# Shaping a nanobody against a terminase small subunit

The nanobody in this tutorial covers a mostly helical surface on the terminase small subunit from Kablunavirus. The surface takes in a helix near the target's N-terminus, a short loop and a further helical stretch, and it mixes nonpolar side chains with polar and charged ones. All structures and binding outcomes described here come from a model that predicts structure, and none is measured.

Target sequence: MNENEIVVNQAVQTVLEILATAGLTQVIMDVEDMKLLVSMLKGRSATLNSSGRNSLREDELISRLTHQINRLEGRRS

Starting nanobody: QLQLVESGGGLVQAGGSMRLSCAASRNIRRYLMGWHRQAPGKQRELVAKILLRGTAYADSVKGRFTISRDNTKNTVYLQMNSLKVEDTAVYYCAAVDVTTGALYWGQGTQVTVSS

In silico complex, binder last:
Amino acid sequence: MNENEIVVNQAVQTVLEILATAGLTQVIMDVEDMKLLVSMLKGRSATLNSSGRNSLREDELISRLTHQINRLEGRRS
Amino acid sequence: QLQLVESGGGLVQAGGSMRLSCAASRNIRRYLMGWHRQAPGKQRELVAKILLRGTAYADSVKGRFTISRDNTKNTVYLQMNSLKVEDTAVYYCAAVDVTTGALYWGQGTQVTVSS
Repeated sequence: MNENEIVVNQAVQTVLEILATAGLTQVIMDVEDMKLLVSMLKGRSATLNSSGRNSLREDELISRLTHQINRLEGRRS
Repeated sequence: QLQLVESGGGLVQAGGSMRLSCAASRNIRRYLMGWHRQAPGKQRELVAKILLRGTAYADSVKGRFTISRDNTKNTVYLQMNSLKVEDTAVYYCAAVDVTTGALYWGQGTQVTVSS
């Protein structure tokens, strides 16, 4: 794996670690941070799919964040 | 294009403190920001990284270094305390757009810790 791939993979691992910490304690992100993470994960999921790699973990995190966003904004979706 | 400019490096005695800054040419909220370092004859290594409120550190710097960001100034900081000779390196700021895989590096700033 080249240096750039290593750095990008470390960045993805960082997102996963943030979300794992939230799964152990209450989420301490505001709604706009969660929306940003959803956008980043959706882009990552598309990149994985286009290269023939599975994105199940990313898709699950998107779903969980979207549900939390909906609860915090007080709307039904 | 995102441009990154490091500053704040220099000479410091062991046990001392130093703060590095990384100024970005645009808003950095969406980027995973990090500090890496490269000592002479060694490979570049991650020192610290920050995304939103999440941070992580290399074991060798935990408890001594702190990464932070100020989104209103588009700037990331590395506060380095209890410096050791082993911390001597060129320190680089990096930014990753996780969605596209775009990776940007600064030019680096030299940190030299004398005993």

Residues are numbered sequentially along each chain, without an antibody numbering scheme. Every replacement is in the binder, whose three variable loops are CDR1, CDR2 and CDR3. Each mutant is made from the best design so far and compared with it.

## CDR loops on the helical face

What happens with Arg30Gly, in CDR1?

Result: The mutant is predicted to bind worse, so the starting design stays. Binder Arg30 rests against target Leu36, and with glycine there the model cannot place the binder with confidence. Losing the side chain and loosening the loop's backbone may both contribute.

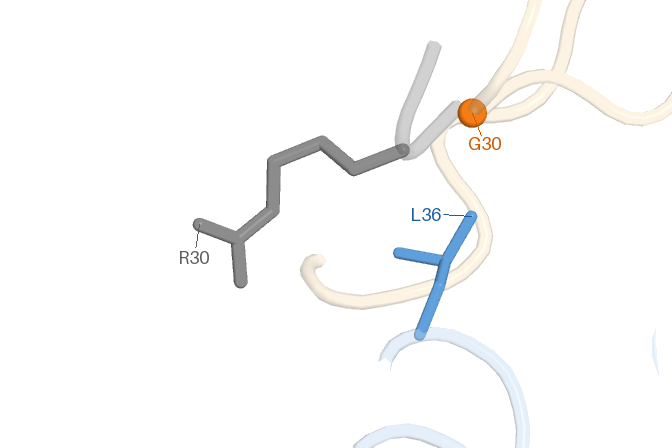
Arg30Gly is shown beside target Leu36, with the old side chain in gray, the new residue in orange and the target in blue. The close-ups each come from a single predicted structure, whose polar contacts are dashed; the text counts only contacts that most of the models share.

How does the design fare with Leu52Phe in CDR2 and Val98Tyr in CDR3?

Result: Predicted binding is stronger, and both replacements are carried forward. Binder Leu52 touches target Asp33 and Leu37, and phenylalanine adds Met29 and Leu36. Binder Val98 meets only target Met40, whereas tyrosine also reaches Val12, Val15, Leu41 and Arg44, bridging the two helical stretches.

Nearby, binder Arg30 gains contact with target Met40, binder Thr99 hydrogen-bonds to that residue's backbone, and binder Leu51 loses target Val15 and Met40. The rings probably fill space that the smaller side chains leave open, though this mutant alone cannot divide the credit.

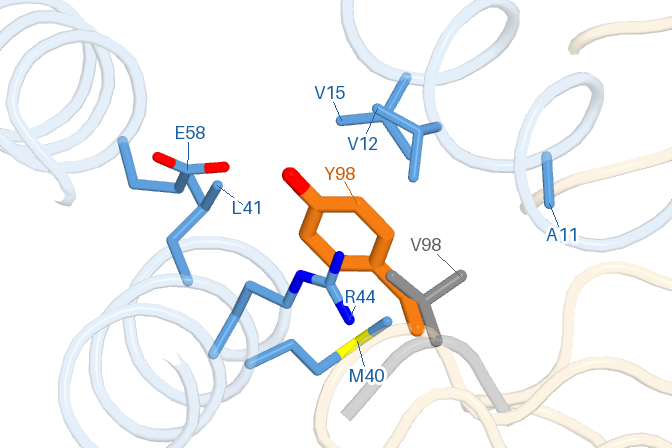
Val98Tyr is shown among target Ala11, Val12, Val15, Met40, Leu41, Arg44 and Glu58.

What does Gly101Leu do in CDR3?

Result: It comes out ahead in the prediction and is kept. Glycine only grazes target Val8 and Arg44, while leucine lies against both, plausibly covering the valine and the hydrocarbon stretch of the arginine. Elsewhere, the binder's own Arg44, in the framework, trades its salt bridge with target Glu3 for a backbone hydrogen bond.

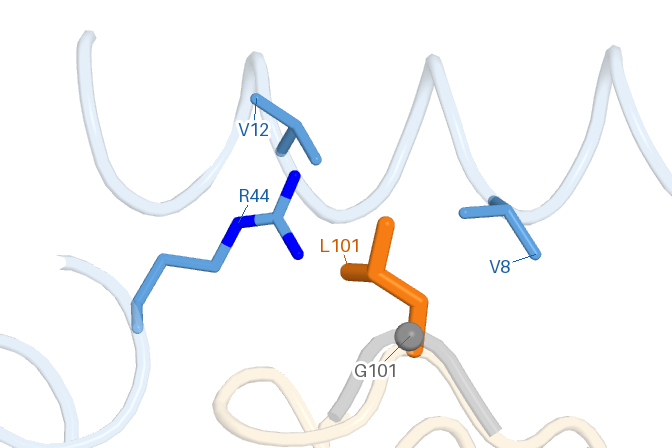
Gly101Leu is shown with target Val8, Val12 and Arg44.

## Along the target's N-terminal helix

What follows from Leu103Tyr, near the end of CDR3?

Result: By the model, this mutant is far less likely to bind, and leucine stays. Binder Leu103 sits against target Asn4, Val7 and Val8, but the tyrosine version has no reliably modelled position on the target. A long, rigid ring may fit poorly against these turns of helix.

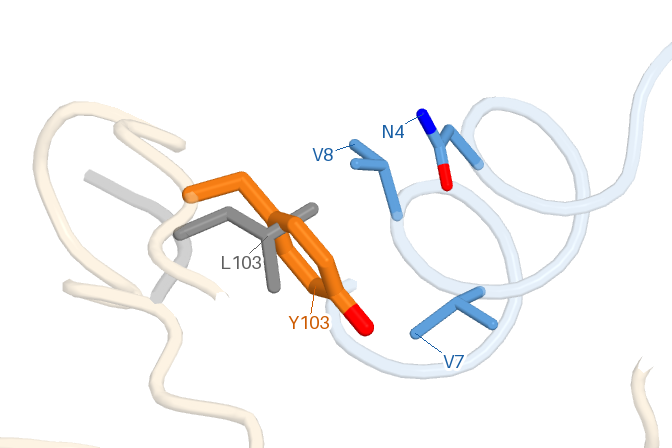
Leu103Tyr is shown with target Asn4, Val7 and Val8.

How does Leu32Val, in CDR1, compare?

Result: The mutant is predicted to bind better and becomes the best design so far. Valine touches target Ala11 and Thr14 just as leucine does, so the local contacts do not explain the gain. Binder Lys49 does recover a hydrogen bond to the backbone of target Gln10, also seen in the starting design. Perhaps the shorter side chain lets the helix settle more comfortably.

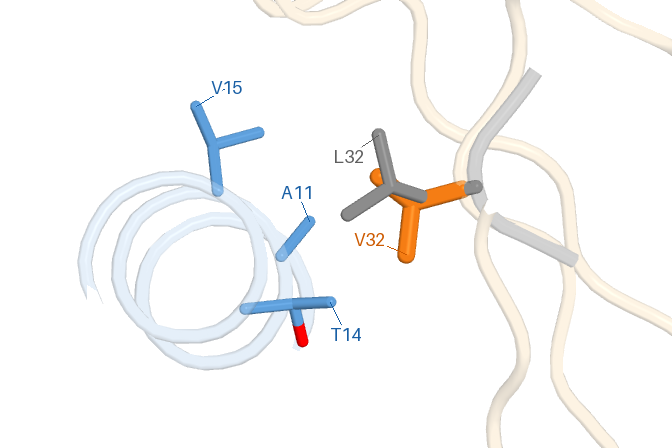
Leu32Val is shown with target Ala11, Thr14 and Val15.

What is the effect of Leu103Asp, which puts an acid in CDR3?

Result: Predicted binding is much weaker, and the replacement is dropped. Aspartate keeps target Asn4 but loses Val7 and Val8, although binder Val96 picks up both. A short, charged side chain prefers water, which probably makes it a poor partner for two valines.

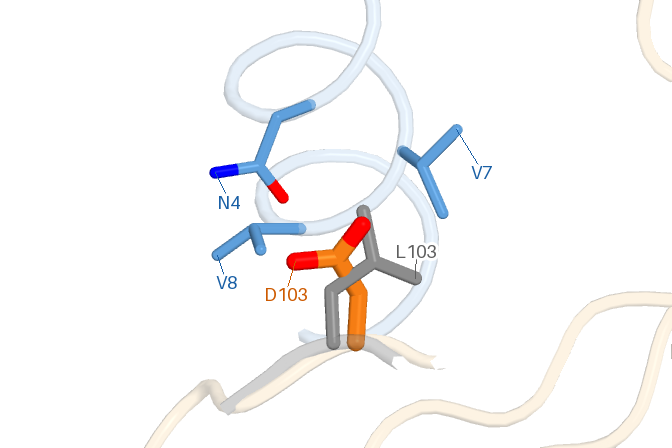
Leu103Asp is shown beside target Asn4, Val7 and Val8.

## CDR2 and neighbouring CDR1

What happens when Val32Met is paired with Phe52Val?

Result: The pair falls far behind in the prediction, and neither is kept. Binder Val32 normally meets target Ala11 and Thr14, while binder Phe52 covers target Ile28, Met29, Asp33 and Leu37. The model finds no convincing arrangement for the mutant. Methionine may crowd the helix and valine may leave a gap, but their effects cannot be separated.

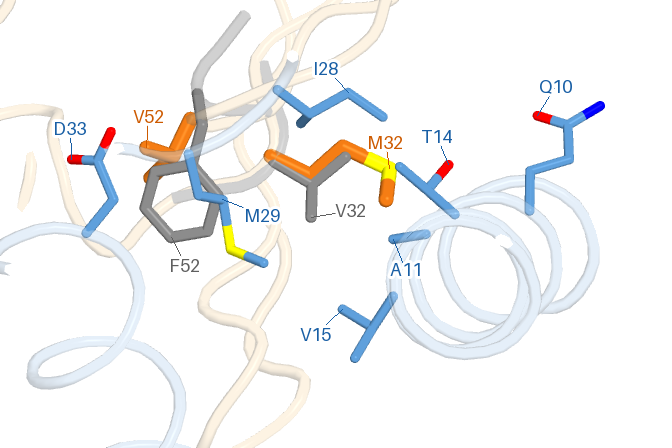
Phe52Val and Val32Met are laid onto the earlier design's pose, with target Gln10, Ala11, Thr14, Val15, Ile28, Met29 and Asp33.

What about the adjacent replacements Leu51Tyr and Phe52Ile?

Result: This mutant is predicted to bind much worse and is set aside. In the best design so far, binder Leu51 lies on target Thr14, Val15 and Ile18, next to the patch covered by binder Phe52. With the ring effectively moved one position along, the binder's placement becomes uncertain. Shape seems to matter beyond general hydrophobicity, though either replacement could be responsible.

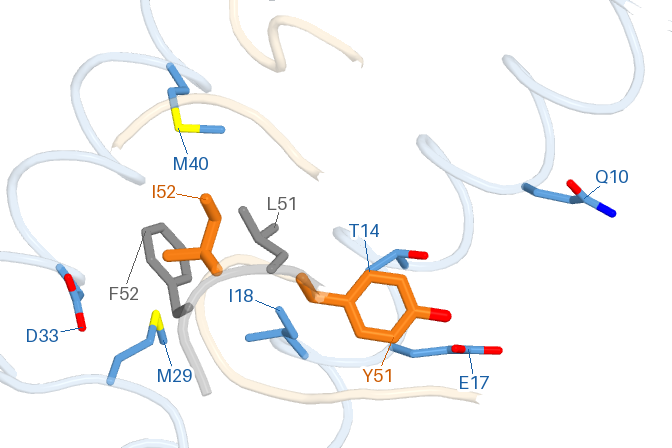
Phe52Ile and Leu51Tyr are laid onto the earlier design's pose, with target Gln10, Thr14, Glu17, Ile18, Met29, Asp33 and Met40.

How does Leu51Glu fare on its own?

Result: The model makes binding far less likely, so leucine remains. No dependable complex emerges from which to read new contacts. Glutamate would bring a charge to where leucine meets target Val15 and Ile18, and those side chains probably cannot repay the cost of stripping away its water.

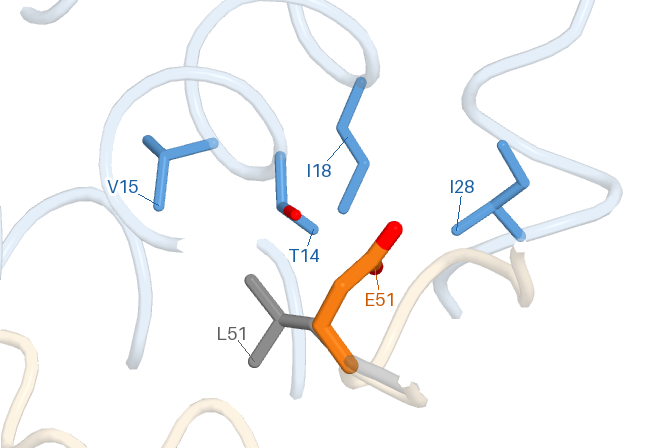
Leu51Glu is laid onto the earlier design's pose, beside target Thr14, Val15, Ile18 and Ile28.

What comes of exchanging two arginines, with Arg29Met and Arg53Gln?

Result: Predicted binding weakens sharply, and both arginines stay. Binder Arg29 forms salt bridges with target Asp30 and Asp33 and leans on Leu36, whereas methionine only brushes target Ile28. Binder Arg53 lies against target Ile28 and shares a backbone hydrogen bond with it, while glutamine bonds to the backbone of target Gln26 instead. The lost charge pairing is a plausible cause, but the shift at position 53 may matter too.

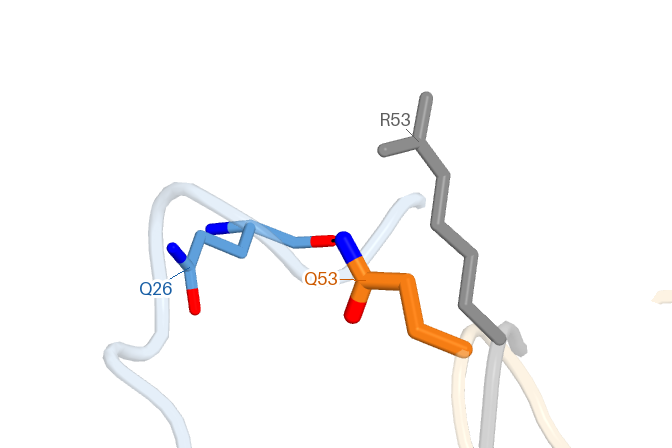
Arg53Gln is shown near target Gln26, with the old binder laid onto the new pose.

## CDR1 and CDR3 across the site

What do Arg29Asn and Leu103Ile do together?

Result: They come out far behind in the prediction and are not carried forward. Asparagine gives up the salt bridges and makes no lasting contact with the target. Isoleucine keeps leucine's partners, target Asn4, Val7 and Val8, while binder Leu51 loses target Thr14. The contacts point toward position 29, although isoleucine's different branching could also carry a cost.

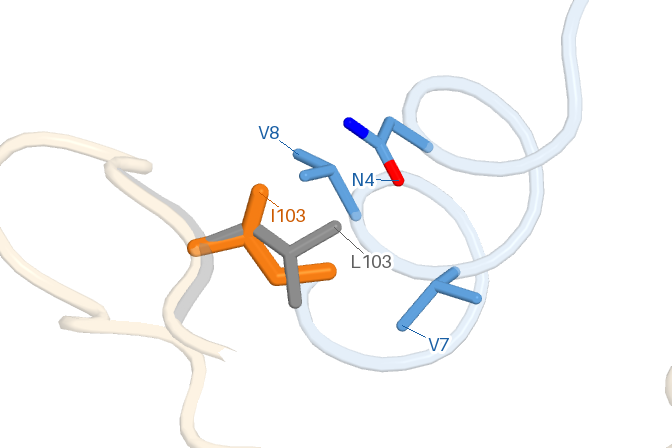
Leu103Ile is shown with target Asn4, Val7 and Val8, with the old binder laid onto the new pose.

How does the design respond to Arg29Gly with Leu101Asp?

Result: It is predicted to bind worse, so the best design so far stands. Glycine loses the salt bridges of binder Arg29 and hardly reaches target Leu36. Aspartate still touches target Val8 and turns leucine's contact with target Arg44 into a salt bridge. That new pairing appears insufficient to offset what the two replacements remove.

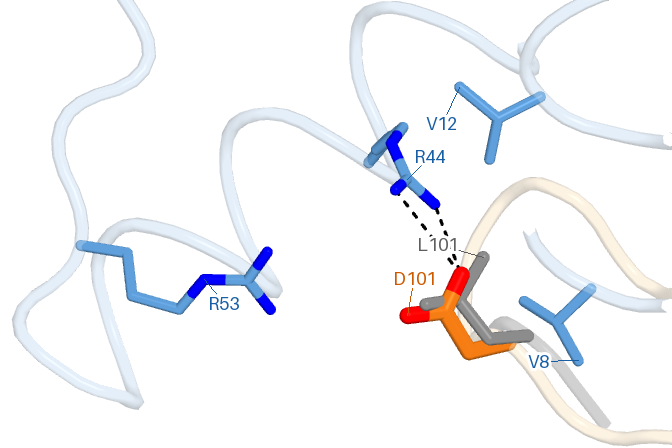
Leu101Asp is shown with the target's Val8, Val12, Arg44 and Arg53.

What happens when Tyr98Val restores the starting residue at that position?

Result: Predicted binding is far weaker, and tyrosine is retained. The ring's reach across target Val12, Val15, Met40, Leu41 and Arg44 shrinks to a glancing contact with Met40. Binder Arg30 loses target Met40, and binder Thr99 loses both its hydrogen bond and its contact with target Gly43. This mutant isolates Tyr98 from its earlier partner Phe52, and suggests that the tyrosine also helps position its neighbours.

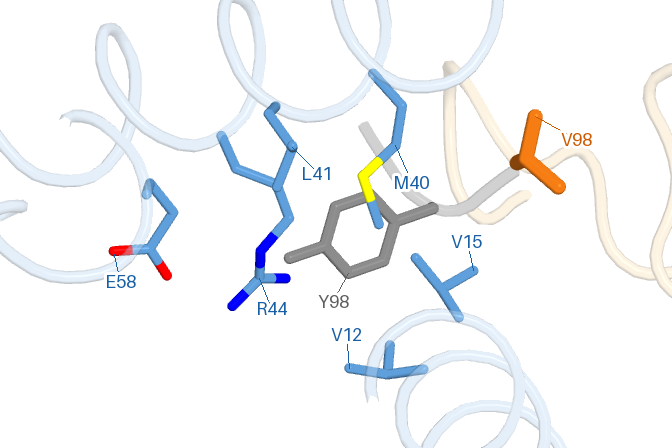
Tyr98Val is shown among target Val12, Val15, Met40, Leu41, Arg44 and Glu58.

## Polar contacts around CDR2

What is the outcome of Val32Ser combined with Arg53Phe?

Result: The mutant is much less likely to bind, by the model, and is discarded. Its position on the target is too uncertain to interpret. Serine puts a hydroxyl where valine meets target Ala11 and Thr14, and phenylalanine replaces a flexible, charged side chain beside target Ile28. Either change might upset the fit.

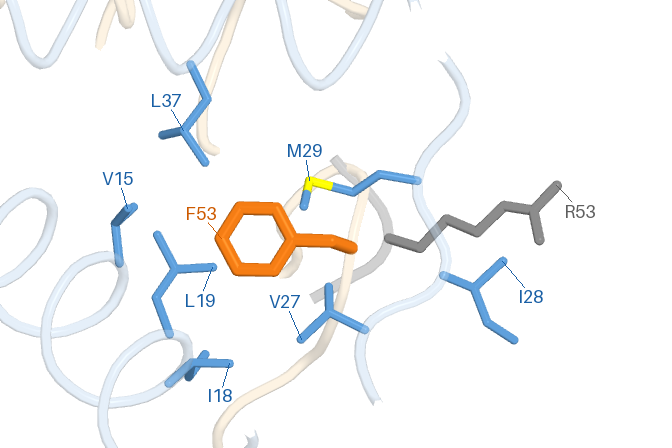
Arg53Phe is shown with target Val15, Ile18, Leu19, Val27, Ile28, Met29 and Leu37.

What does Lys49Asn, an exchange of polar side chains, do?

Result: It lands far behind in the prediction, and lysine stays. Both residues touch and hydrogen-bond to target Thr14, but only lysine also bonds to the backbone of target Gln10. In the mutant, binder Val32 and Leu51 lose their contacts with target Thr14. Asparagine is probably too short to span the two sites on the helix.

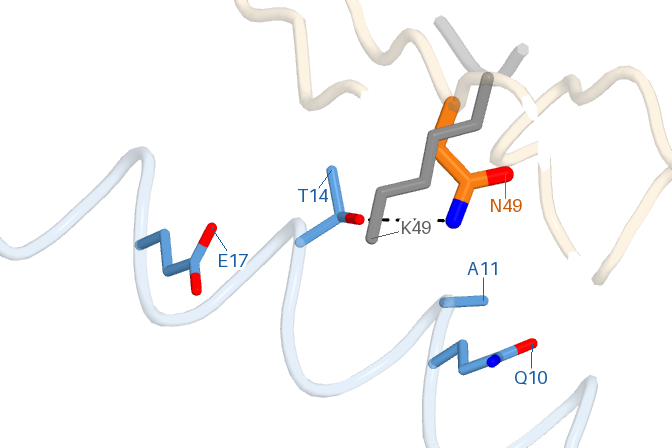
Lys49Asn is shown with target Gln10, Ala11, Thr14 and Glu17.

## CDR3 against the helices

How does Leu103Lys, with its positive charge, compare?

Result: This mutant is predicted to bind far worse and is not kept. The model settles on no trustworthy placement, so the explanation rests on leucine's contacts with target Asn4, Val7 and Val8. Taken with the tyrosine and aspartate mutants, the outcome suggests that this spot prefers a medium-sized nonpolar side chain.

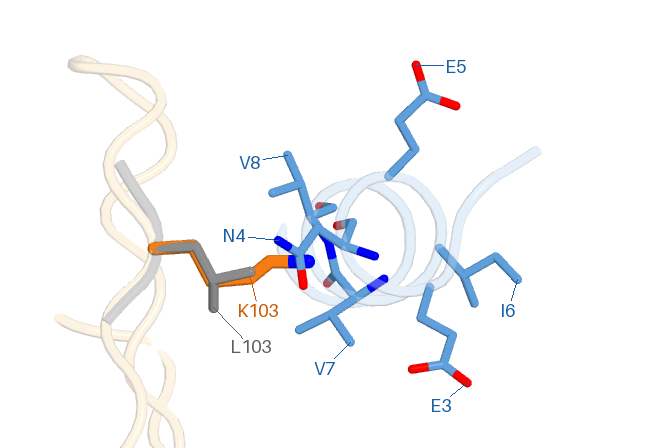
Leu103Lys is laid onto the earlier design's pose, beside target Glu3 through Val8.

What follows from Tyr98Ile?

Result: Predicted binding is much weaker, so tyrosine stays. Of the ring's partners, isoleucine retains only target Val15. As with valine, binder Arg30 and Thr99 lose their hold on target Met40, and a new salt bridge from binder Arg29 to target Glu32 does not make up the difference. The position seems to need a ring's reach as well as nonpolar surface.

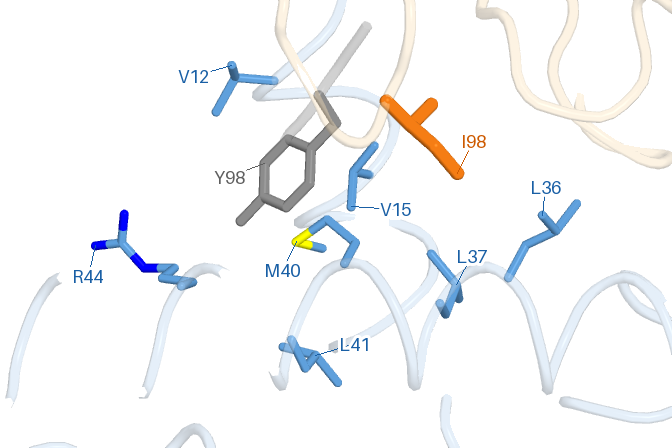
Tyr98Ile is shown among target Val12, Val15, Leu36, Leu37, Met40, Leu41 and Arg44.

What happens next door, with Thr99Tyr?

Result: By the model, the mutant is far less likely to bind, and threonine remains. Binder Thr99 hydrogen-bonds to the backbone of target Met40 and touches Gly43. Tyrosine lies against both target residues but lacks that bond, and binder Leu51 loses target Thr14. A hydroxyl held close to the binder's main chain probably suits this spot better than one at the far end of a ring.

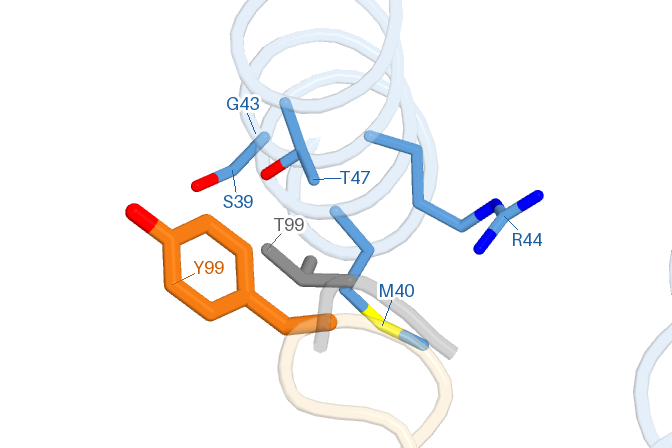
Thr99Tyr is shown with target Ser39, Met40, Gly43, Arg44 and Thr47.

## The whole interface

The best design overall carries Leu32Val, Leu52Phe, Val98Tyr and Gly101Leu. It is predicted to bind far better than the starting nanobody, and its interface is modelled with confidence.

Final nanobody: QLQLVESGGGLVQAGGSMRLSCAASRNIRRYVMGWHRQAPGKQRELVAKILFRGTAYADSVKGRFTISRDNTKNTVYLQMNSLKVEDTAVYYCAAVDYTTLALYWGQGTQVTVSS

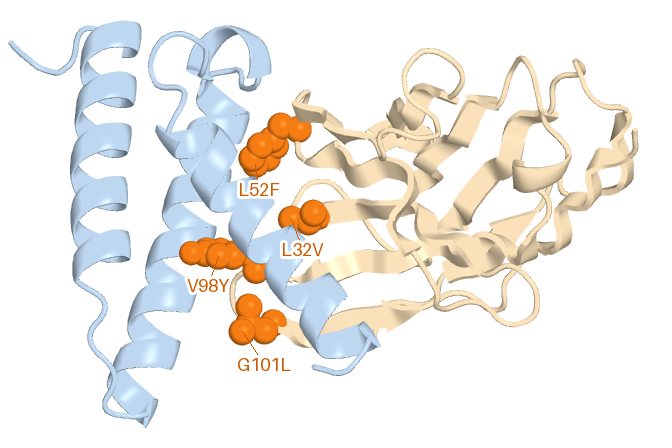
The final complex is shown with the target in pale blue, the binder in pale orange and the side chains that differ from the start as orange spheres.

Against this target, the predictions favor nonpolar side chains sized to their sites. The clearest case is binder Tyr98, which bridges the helices. Leucines at binder positions 101 and 103 cover the area around target Val8, binder Leu51 covers target Val15 and Ile18, and binder position 32 does better with valine than leucine. Phenylalanine appears suitable at binder position 52, though it is never tested alone.

Around these, the predictions favor binder Lys49 and Thr99, whose lengths suit hydrogen bonds to the target's backbone. Binder Arg30 is worth keeping, as probably are Arg29, facing the target's aspartates, and Arg53, although the evidence for those two comes only from paired replacements. The changes to avoid, by the model, are an acid at binder position 51, either charge or a tyrosine at 103, small branched side chains at 98, a bulky ring at 99, a shorter side chain at 49 and glycine at 30.